How can one small protein complement a surface where nonpolar side chains lie among acidic and basic ones? Burying hydrocarbon releases water favorably, but burying a charge without a partner is costly. That is the problem posed by a patch of helices and loops on our target, a nucleotidyl transferase of the AbiEii/AbiGii toxin family from Actinomycetes.

Target sequence: MEIGPVVHLDDVAGGKVEALFTRAEVRDLIDVDALLNAGRFTRERLLDLASSRDLGFDHAVFAQMLSALELYPDDEFLAYGLSERDVHRLRSRFYDWQSELSDK

The binder is a 120-residue nanobody whose variable loops are CDR1, CDR2 and CDR3.

Starting sequence: QVQLVETGGGLVQAGGSLRLSCAASGNIDDFDRMGWFRQAPGKQRELVAAIYRRGIKIYADSVKGRFTISRDNTKGSVYLQMNSLKPEDTAVYYCAAIRLLGYDNAYRYWGRGTQVTVSS

Here is the predicted structure of the unmutated complex.
């Protein structure tokens, strides 16, 4: 049996974190938050995956990038079907992560 | 078809300043990130500074307070003002850009590099 390309969950997760790190659009924030909420990936694992994919990635740089949250009003998240409560919890989780990265 | 061209490198004494410029061809202004990497002999290429589409600027810890990145949004050009240069800043400096198309398609562009040499 010929074995074709295999798409691994790690490669998908790495791509989503790289998009957040590189582009930081509302969809990128939503996608990475969903990865963490699903419980399949830890914050540390996501950082490792991003580091393996992007030469410029490091924790302090990523923490700076998470400030992109300040660019987007709640309405942009609501347009993706999130409730107001979902948005508040998403922001809280990313602010906590940003704080954790900055305390190193 | 994008080409990145660096200028502004050269030899400078420690404590001096240089300004690097990078021009992007092809009327492209939709990069998600533009920035500068450097590589000293025998070392891995490392990020120096980057500027994102929305204006966020990031810097390596080793250059914070000394280097400033800026971007001309109308031309897709990026600049690196390097002040208080140290001998450890000696490296080839590469302009770099990333353009994300969709979810999985990252197009990475690199310049040919410009030498910066800081003498003591």
């Amino acid at each position: 049996m010929e074995i074709g390309p295999v798409v691994h969950l790690d490669d998908v997760a790495g791509g989503k974190v790289e998009a957040l790190f590189t582009r930081a659009e509302v969809r990128d924030l939503i996608d990475v938050d969903a990865l963490l909420n699903a419980g399949r990936f830890t914050r540390e694992r996501l950082l490792d995956l991003a580091s393996s994919r992007d030469l410029g990635f490091d924790h302090a740089v990523f923490a700076q990038m998470l400030s992109a949250l300040e660019l987007y009003p709640d309405d942009e998240f609501l347009a993706y079907g999130l409730s107001e409560r979902d948005v508040h919890r998403l922001r809280s989780r990313f602010y906590d992560w940003q704080s954790e990265l900055s305390d190193k | 078809q994008v080409q990145l061209v660096e200028t502004g490198g050269g030899l400078v004494q420690a404590g001096g300043s240089l300004r690097l410029s990078c021009a992007a061809s092809g009327n492209i202004d939709d990069f998600d990130r533009m920035g500068w990497f450097r590589q000293a002999p025998g070392k891995q290429r490392e990020l120096v500074a980057a500027i994102y589409r929305r204006g966020i600027k990031i810097y390596a810890d080793s250059v914070k307070g000394r280097f400033t990145i800026s971007r001309d949004n109308t031309k897709g050009s990026v600049y690196l003002q390097m002040n208080s240069l140290k001998p450890e800043d000696t490296a080839v400096y590469y302009c770099a850009a990333i353009r994300l198309l969709g979810y999985d398609n990252a197009y990475r562009y690199w310049g040919r590099g410009t030498q910066v040499t800081v003498s003591s």

Nothing here comes from an assay: every structure and every effect on binding is a model's prediction. Numbering runs sequentially along each chain and follows no antibody scheme. Each candidate is made from, and compared with, the best design so far, called the template.

## Candidate 1

Problem: G102S/Y103G alters CDR3 of the starting design, which has no reliable placement on the target. Is this variant predicted to lose affinity?

Solution: Yes, predicted affinity is lost, and the template stays. The variant cannot be placed reliably either, so contacts offer no explanation.

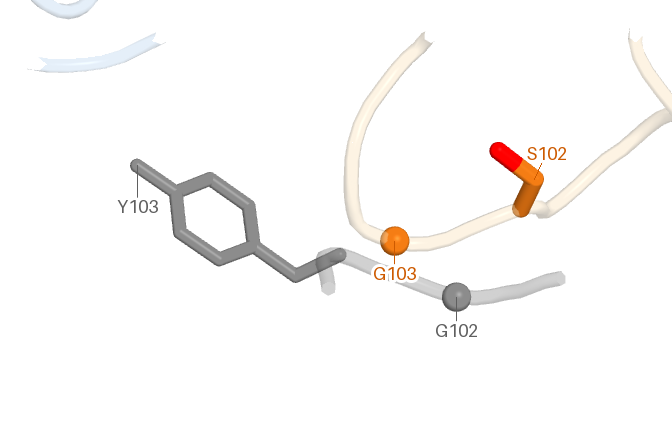
G102S/Y103G, with the old binder laid onto the new pose, shows old side chains in gray and new in orange; target residues, blue in close-ups, are too distant to draw. In every panel, a dashed line is a polar contact in that particular model; the description keeps to bonds found in a majority of the models.

## Candidate 2

Problem: Y52W enlarges a CDR2 aromatic whose contacts are uncertain. Is its predicted effect on affinity enhancing, neutral or detrimental?

Solution: Enhancing, and this becomes the template. The binder now adopts a credible pose, with W52 against target F21, T22, V61 and M65 and hydrogen-bonded to the F21 backbone. The indole probably suits this patch by combining a broad nonpolar face with a hydrogen-bond donor.

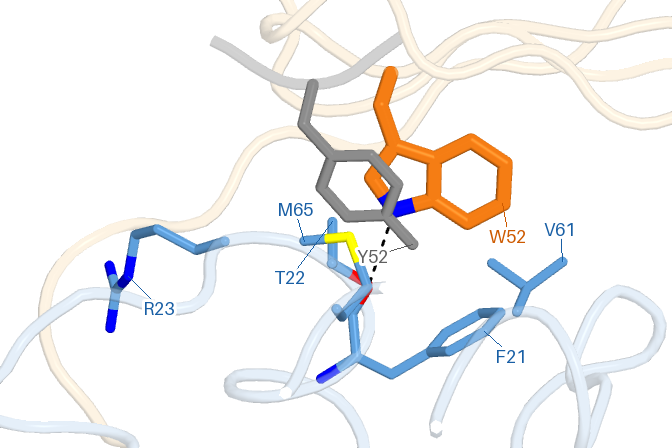
Y52W with target F21, T22, V61 and M65.

## Candidate 3

Problem: In CDR2, I56 rests against target Q64. Is modelled binding diminished in the I56L variant?

Solution: Yes, greatly diminished, and the pose becomes uncertain. The two side chains are isomers, so the position of the branch may matter more than hydrophobicity alone.

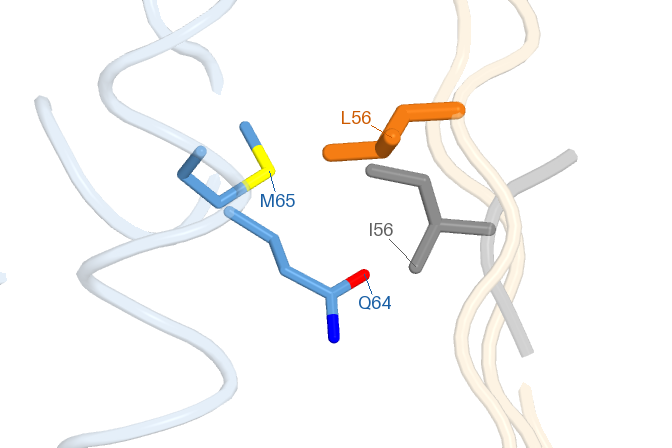
I56L with target Q64 and M65.

## Candidate 4

Problem: Consider D32A/Y103K. D32 in CDR1 grazes target T22 and R23, while Y103 lies against target R27 and D31. Does the pair raise, lower or preserve predicted binding?

Solution: It lowers it sharply, leaving no dependable pose. Removing an acid and adding a base near two target arginines may be unfavorable, though neither replacement is tested alone.

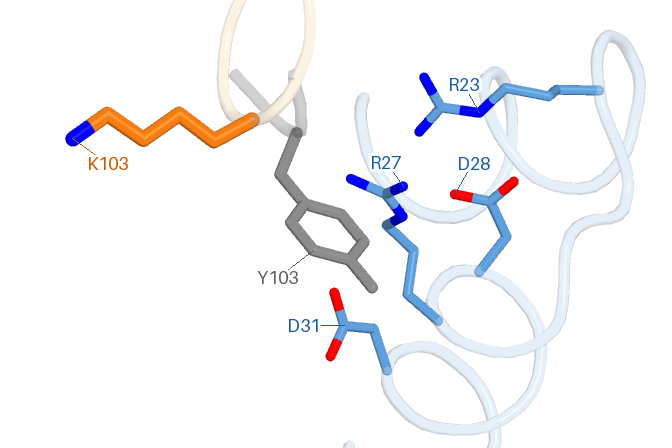
Y103K, overlaid on the template's pose, with target R23, R27 and D31.

## Candidate 5

Problem: D104 in CDR3 has no lasting contact with the target. In which direction does D104G push computed binding?

Solution: Downward, and the placement becomes doubtful. No lost contact explains this, although glycine might loosen the loop.

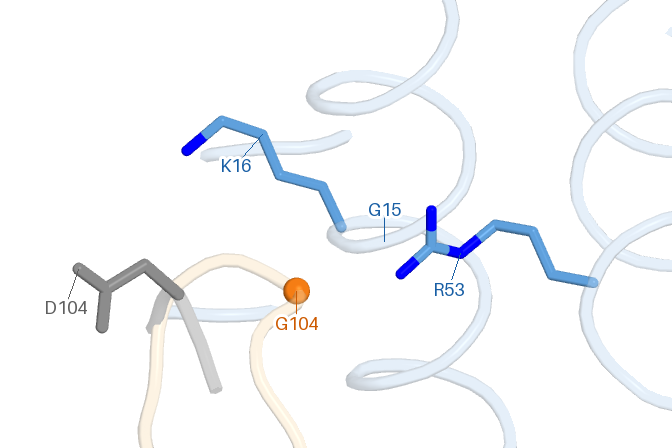
D104G with target G15, K16 and R53.

## Candidate 6

Problem: R33 in CDR1 leans on target F21 and forms a salt bridge with target D54. Can I order R33M without worrying about losing binding?

Solution: No, binding is predicted to drop steeply, with no settled pose. Methionine offers a long nonpolar chain but no charge, which suggests that the salt bridge matters.

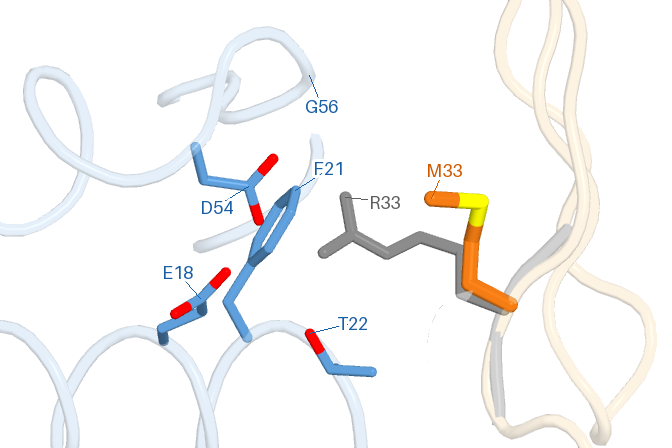
R33M, overlaid on the template's pose, with target F21 and D54.

## Candidate 7

Problem: R33Q/G102E replaces that same arginine along with G102, whose backbone hydrogen-bonds to target R23. Does this variant lose predicted affinity?

Solution: Yes, and its pose is unreliable. Glutamine cannot form the salt bridge, and glutamate may restrict a backbone that favors glycine. Either could be responsible.

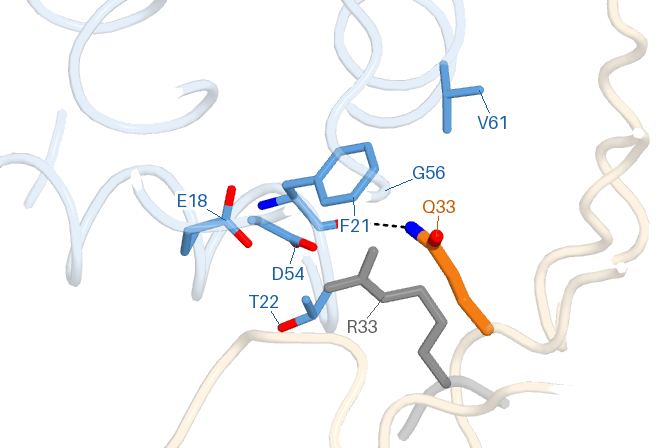
R33Q with target F21, T22 and D54.

## Candidate 8

Problem: W52P/G102N replaces the indole on the target's F21 patch and the glycine bonded to target R23. Is the modelled effect enhancing, neutral or detrimental?

Solution: Strongly detrimental, and no clear pose survives. Proline lacks both the indole's surface and its donor, a plausible cause given candidate 2, but G102N may contribute.

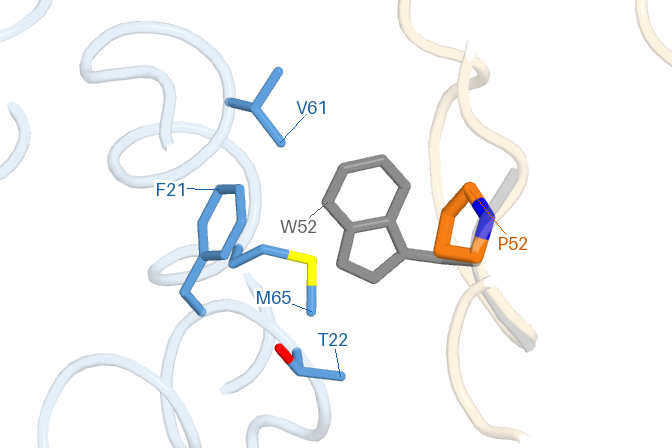
W52P, overlaid on the template's pose, with target F21, T22, V61 and M65.

## Candidate 9

Problem: In CDR3, L100 covers target A19, T22 and R23, and Y103 meets target R27 and D31. Is predicted binding diminished in L100E/Y103G?

Solution: Yes, severely, and the binder has no trustworthy position. Losing two packing side chains probably outweighs any attraction between glutamate and the target's arginines.

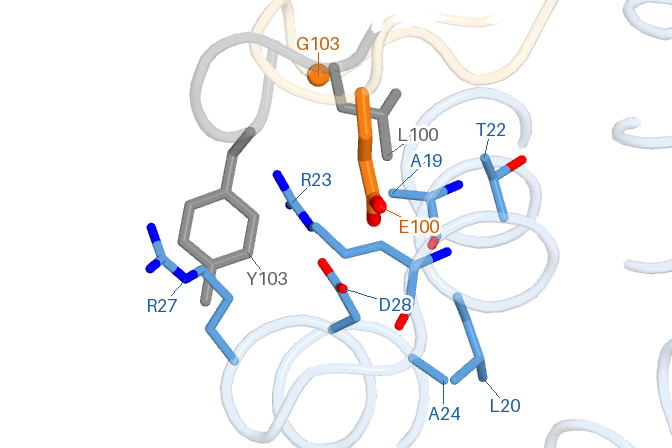
L100E/Y103G, overlaid on the template's pose, with target A19, T22, R23 and R27.

## Candidate 10

Problem: Consider R54H. This CDR2 arginine hydrogen-bonds to target Y72 and the backbone of target R23 and A24. Does the replacement raise, lower or preserve computed binding?

Solution: It lowers it, and the pose is left in doubt. Histidine may fail to reach those partners, or its ring may fit awkwardly.

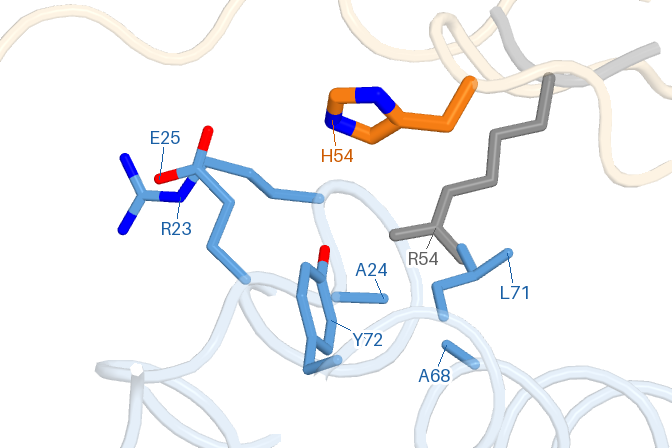
R54H with target R23, A24 and Y72.

## Candidate 11

Problem: N105 in CDR3 has no consistent partner on the target. In which direction does N105H push predicted binding?

Solution: Nowhere; it stays about level, and the template keeps N105. Histidine finds no partner either, which probably explains the tolerance.

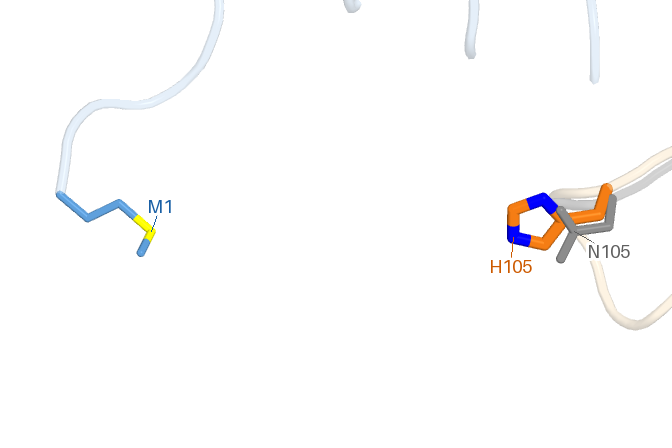
N105H with target M1.

## Candidate 12

Problem: Y103F removes the hydroxyl from the ring lying against target R27 and D31. Can I order it without expecting to lose binding?

Solution: Yes, predicted binding holds steady, though the replacement is not carried forward. F103 still meets target R27, so the hydroxyl and the contact with target D31 appear dispensable.

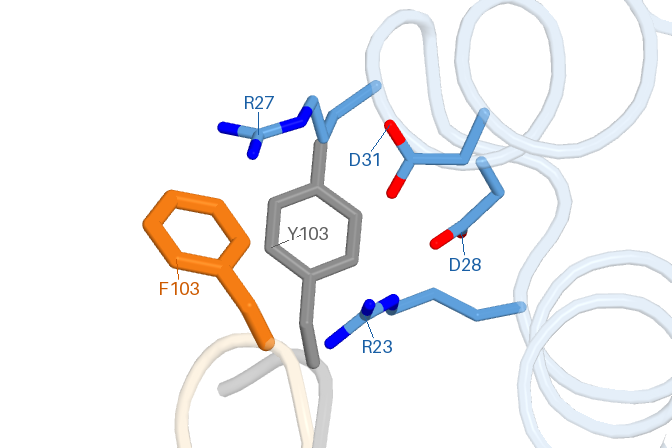
Y103F with target R23, R27 and D31.

## Candidate 13

Problem: I58 in CDR2 sits against target V61. Does the I58S variant lose modelled affinity?

Solution: No, it gains a great deal in the model and becomes the template. S58 only brushes target V61, while binder Y103 acquires a hydrogen bond to target R27. A smaller side chain may let the whole binder settle more favorably.

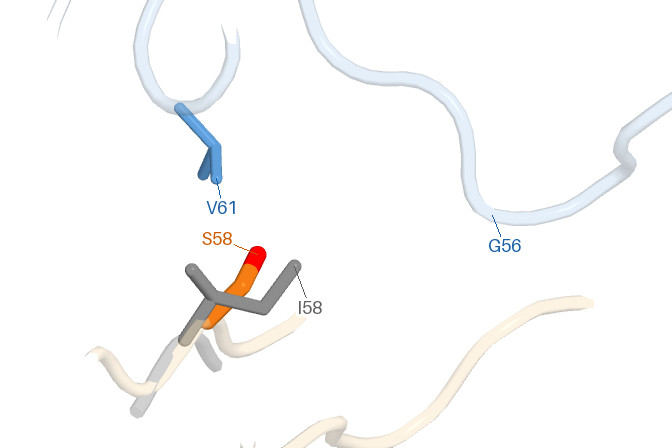
I58S with target G56 and V61.

## Candidate 14

Problem: Y103 now both presses against target R27 and hydrogen-bonds to it. On this template, is the predicted effect of Y103F enhancing, neutral or detrimental?

Solution: Neutral, so the template stays. F103 keeps the packing without the hydrogen bond, suggesting that this bond is not the main source of the gain from I58S.

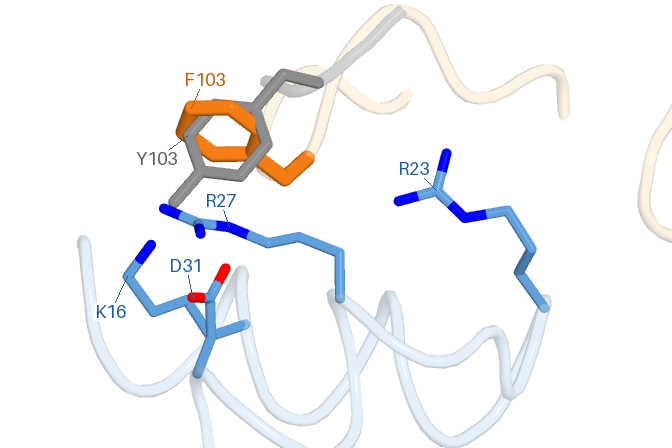
Y103F with target K16, R23, R27 and D31.

## Candidate 15

Problem: Binder R54 still bonds to target Y72 and the R23 and A24 backbone, and it also rests on target A24. Is computed binding diminished in R54S?

Solution: No, it is essentially undiminished, and the template is unchanged. S54 makes no persistent contact, and binder Y103 loses its bond to target R27. Arginine's bonds thus seem expendable here, so the R54H result may reflect ring shape or the earlier template.

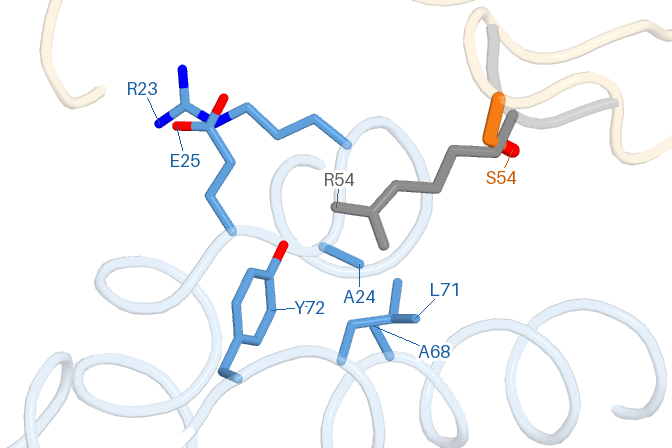
R54S with target R23, A24 and Y72.

## Candidate 16

Problem: Consider L100W/R108P in CDR3. L100 covers target A19, T22 and R23, while R108 forms a salt bridge with target E18 but lies near the like-charged target R53. Does the pair raise, lower or preserve predicted binding?

Solution: It lowers it greatly. W100 keeps leucine's partners and adds target E18, but P108 has no stable contact, and binder R54 loses its bond to the target R23 backbone. The missing salt bridge, proline's rigidity or tryptophan's bulk could each be at fault.

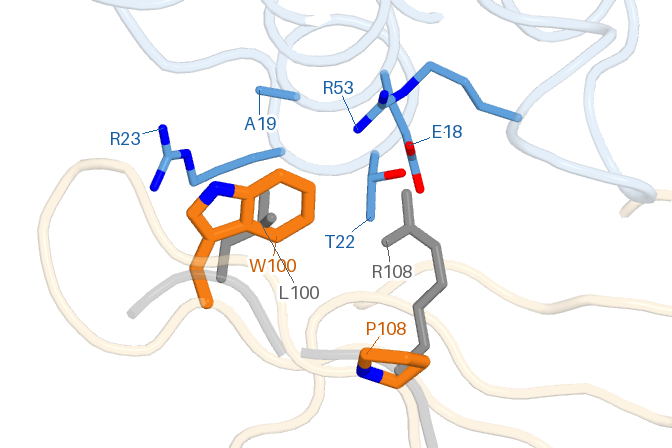
L100W/R108P with target E18, A19, T22, R23 and R53.

## Candidate 17

Problem: Y103 packs against and hydrogen-bonds to target R27, and D104 now skims target K16. In which direction does Y103D/D104G push modelled binding?

Solution: Upward, and this becomes the template. D103 lightly contacts target R23 and R27, and G104 grazes target A19 and R23. Elsewhere, framework F37 gains packing with target G56, and the binder's L101 backbone bonds to target R23.

Moving the acid toward the arginines, with a flexible glycine beside it, may reseat the loop. D104G alone fares worse on an earlier template, so its effect may depend on context, and neither replacement earns sole credit.

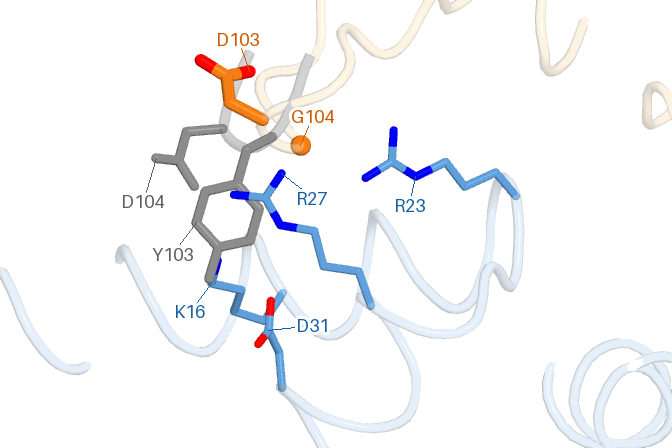
Y103D/D104G with target K16, R23 and R27.

## Candidate 18

Problem: D32 makes only glancing contact with target T22 and R23, as S58 does with target V61. Can I order D32N/S58V without worrying about losing binding?

Solution: No, predicted binding falls heavily and the pose becomes ambiguous. Asparagine removes a negative charge near target R23, and valine restores branched bulk at binder position 58. Either may hurt.

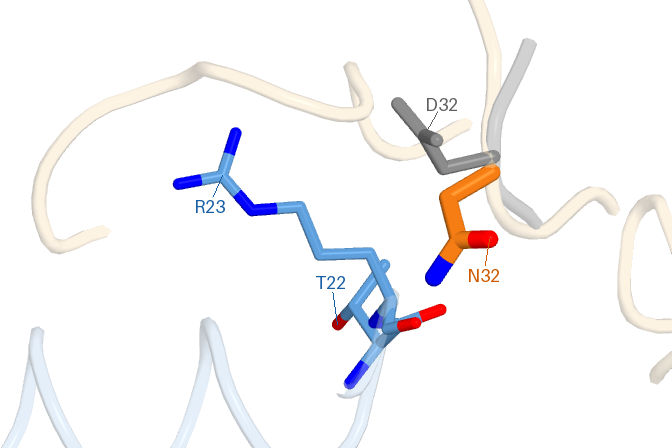
D32N, overlaid on the template's pose, with target T22 and R23.

## Candidate 19

Problem: D32N/N105H changes that same aspartate along with N105, which still lacks a steady partner. Does this variant lose predicted affinity?

Solution: Yes, by a wide margin, and no convincing pose remains. Because N105H is neutral on an earlier template, D32N is the likelier cause. The slight contacts of D32 do not explain so large a loss; its charge or a role in loop shape might.

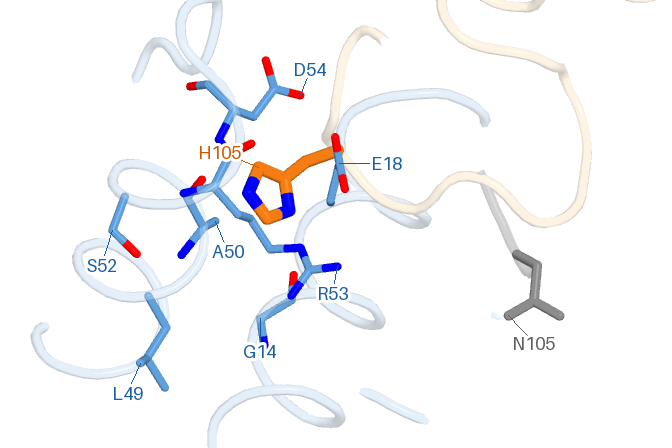
N105H, overlaid on the template's pose, with target E18, R53 and D54.

## What the target wants

The best design is candidate 17, which carries Y52W/I58S/Y103D/D104G. It is predicted to bind far better than the start, although its modelled interface is only moderately confident.

Final sequence: QVQLVETGGGLVQAGGSLRLSCAASGNIDDFDRMGWFRQAPGKQRELVAAIWRRGIKSYADSVKGRFTISRDNTKGSVYLQMNSLKPEDTAVYYCAAIRLLGDGNAYRYWGRGTQVTVSS

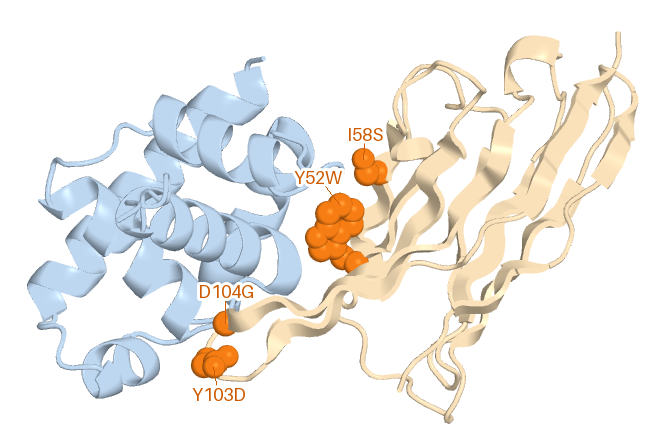
The final complex shows the target in pale blue, the binder in pale orange and the side chains changed from the start as orange spheres.

In CDR2, the predictions favor tryptophan at 52, covering target F21, T22, V61 and M65 and bonding to the F21 backbone. They prefer isoleucine to leucine at 56, against target Q64 and M65, and a small serine at 58. Framework F37 and L47 extend the nonpolar contact onto target G56, while L100 covers target A19, T22 and R23.

Around this packing, they favor complementary charges: R33 paired with target D54, and probably R108 with target E18 and an acid at binder position 32, although these last two are changed only alongside other residues. CDR3 does best with D103 and G104 together, its L101 and G102 backbones bonding to target R23 and R27, respectively.

The predictions argue against neutralizing binder positions 32 or 33, and against the combinations that replace L100 or G102, put lysine at 103, or put proline at 52 or 108. Not every modelled hydrogen bond needs protecting, however: those of binder R54 and Y103 can each be given up, in a suitable template, with little predicted cost.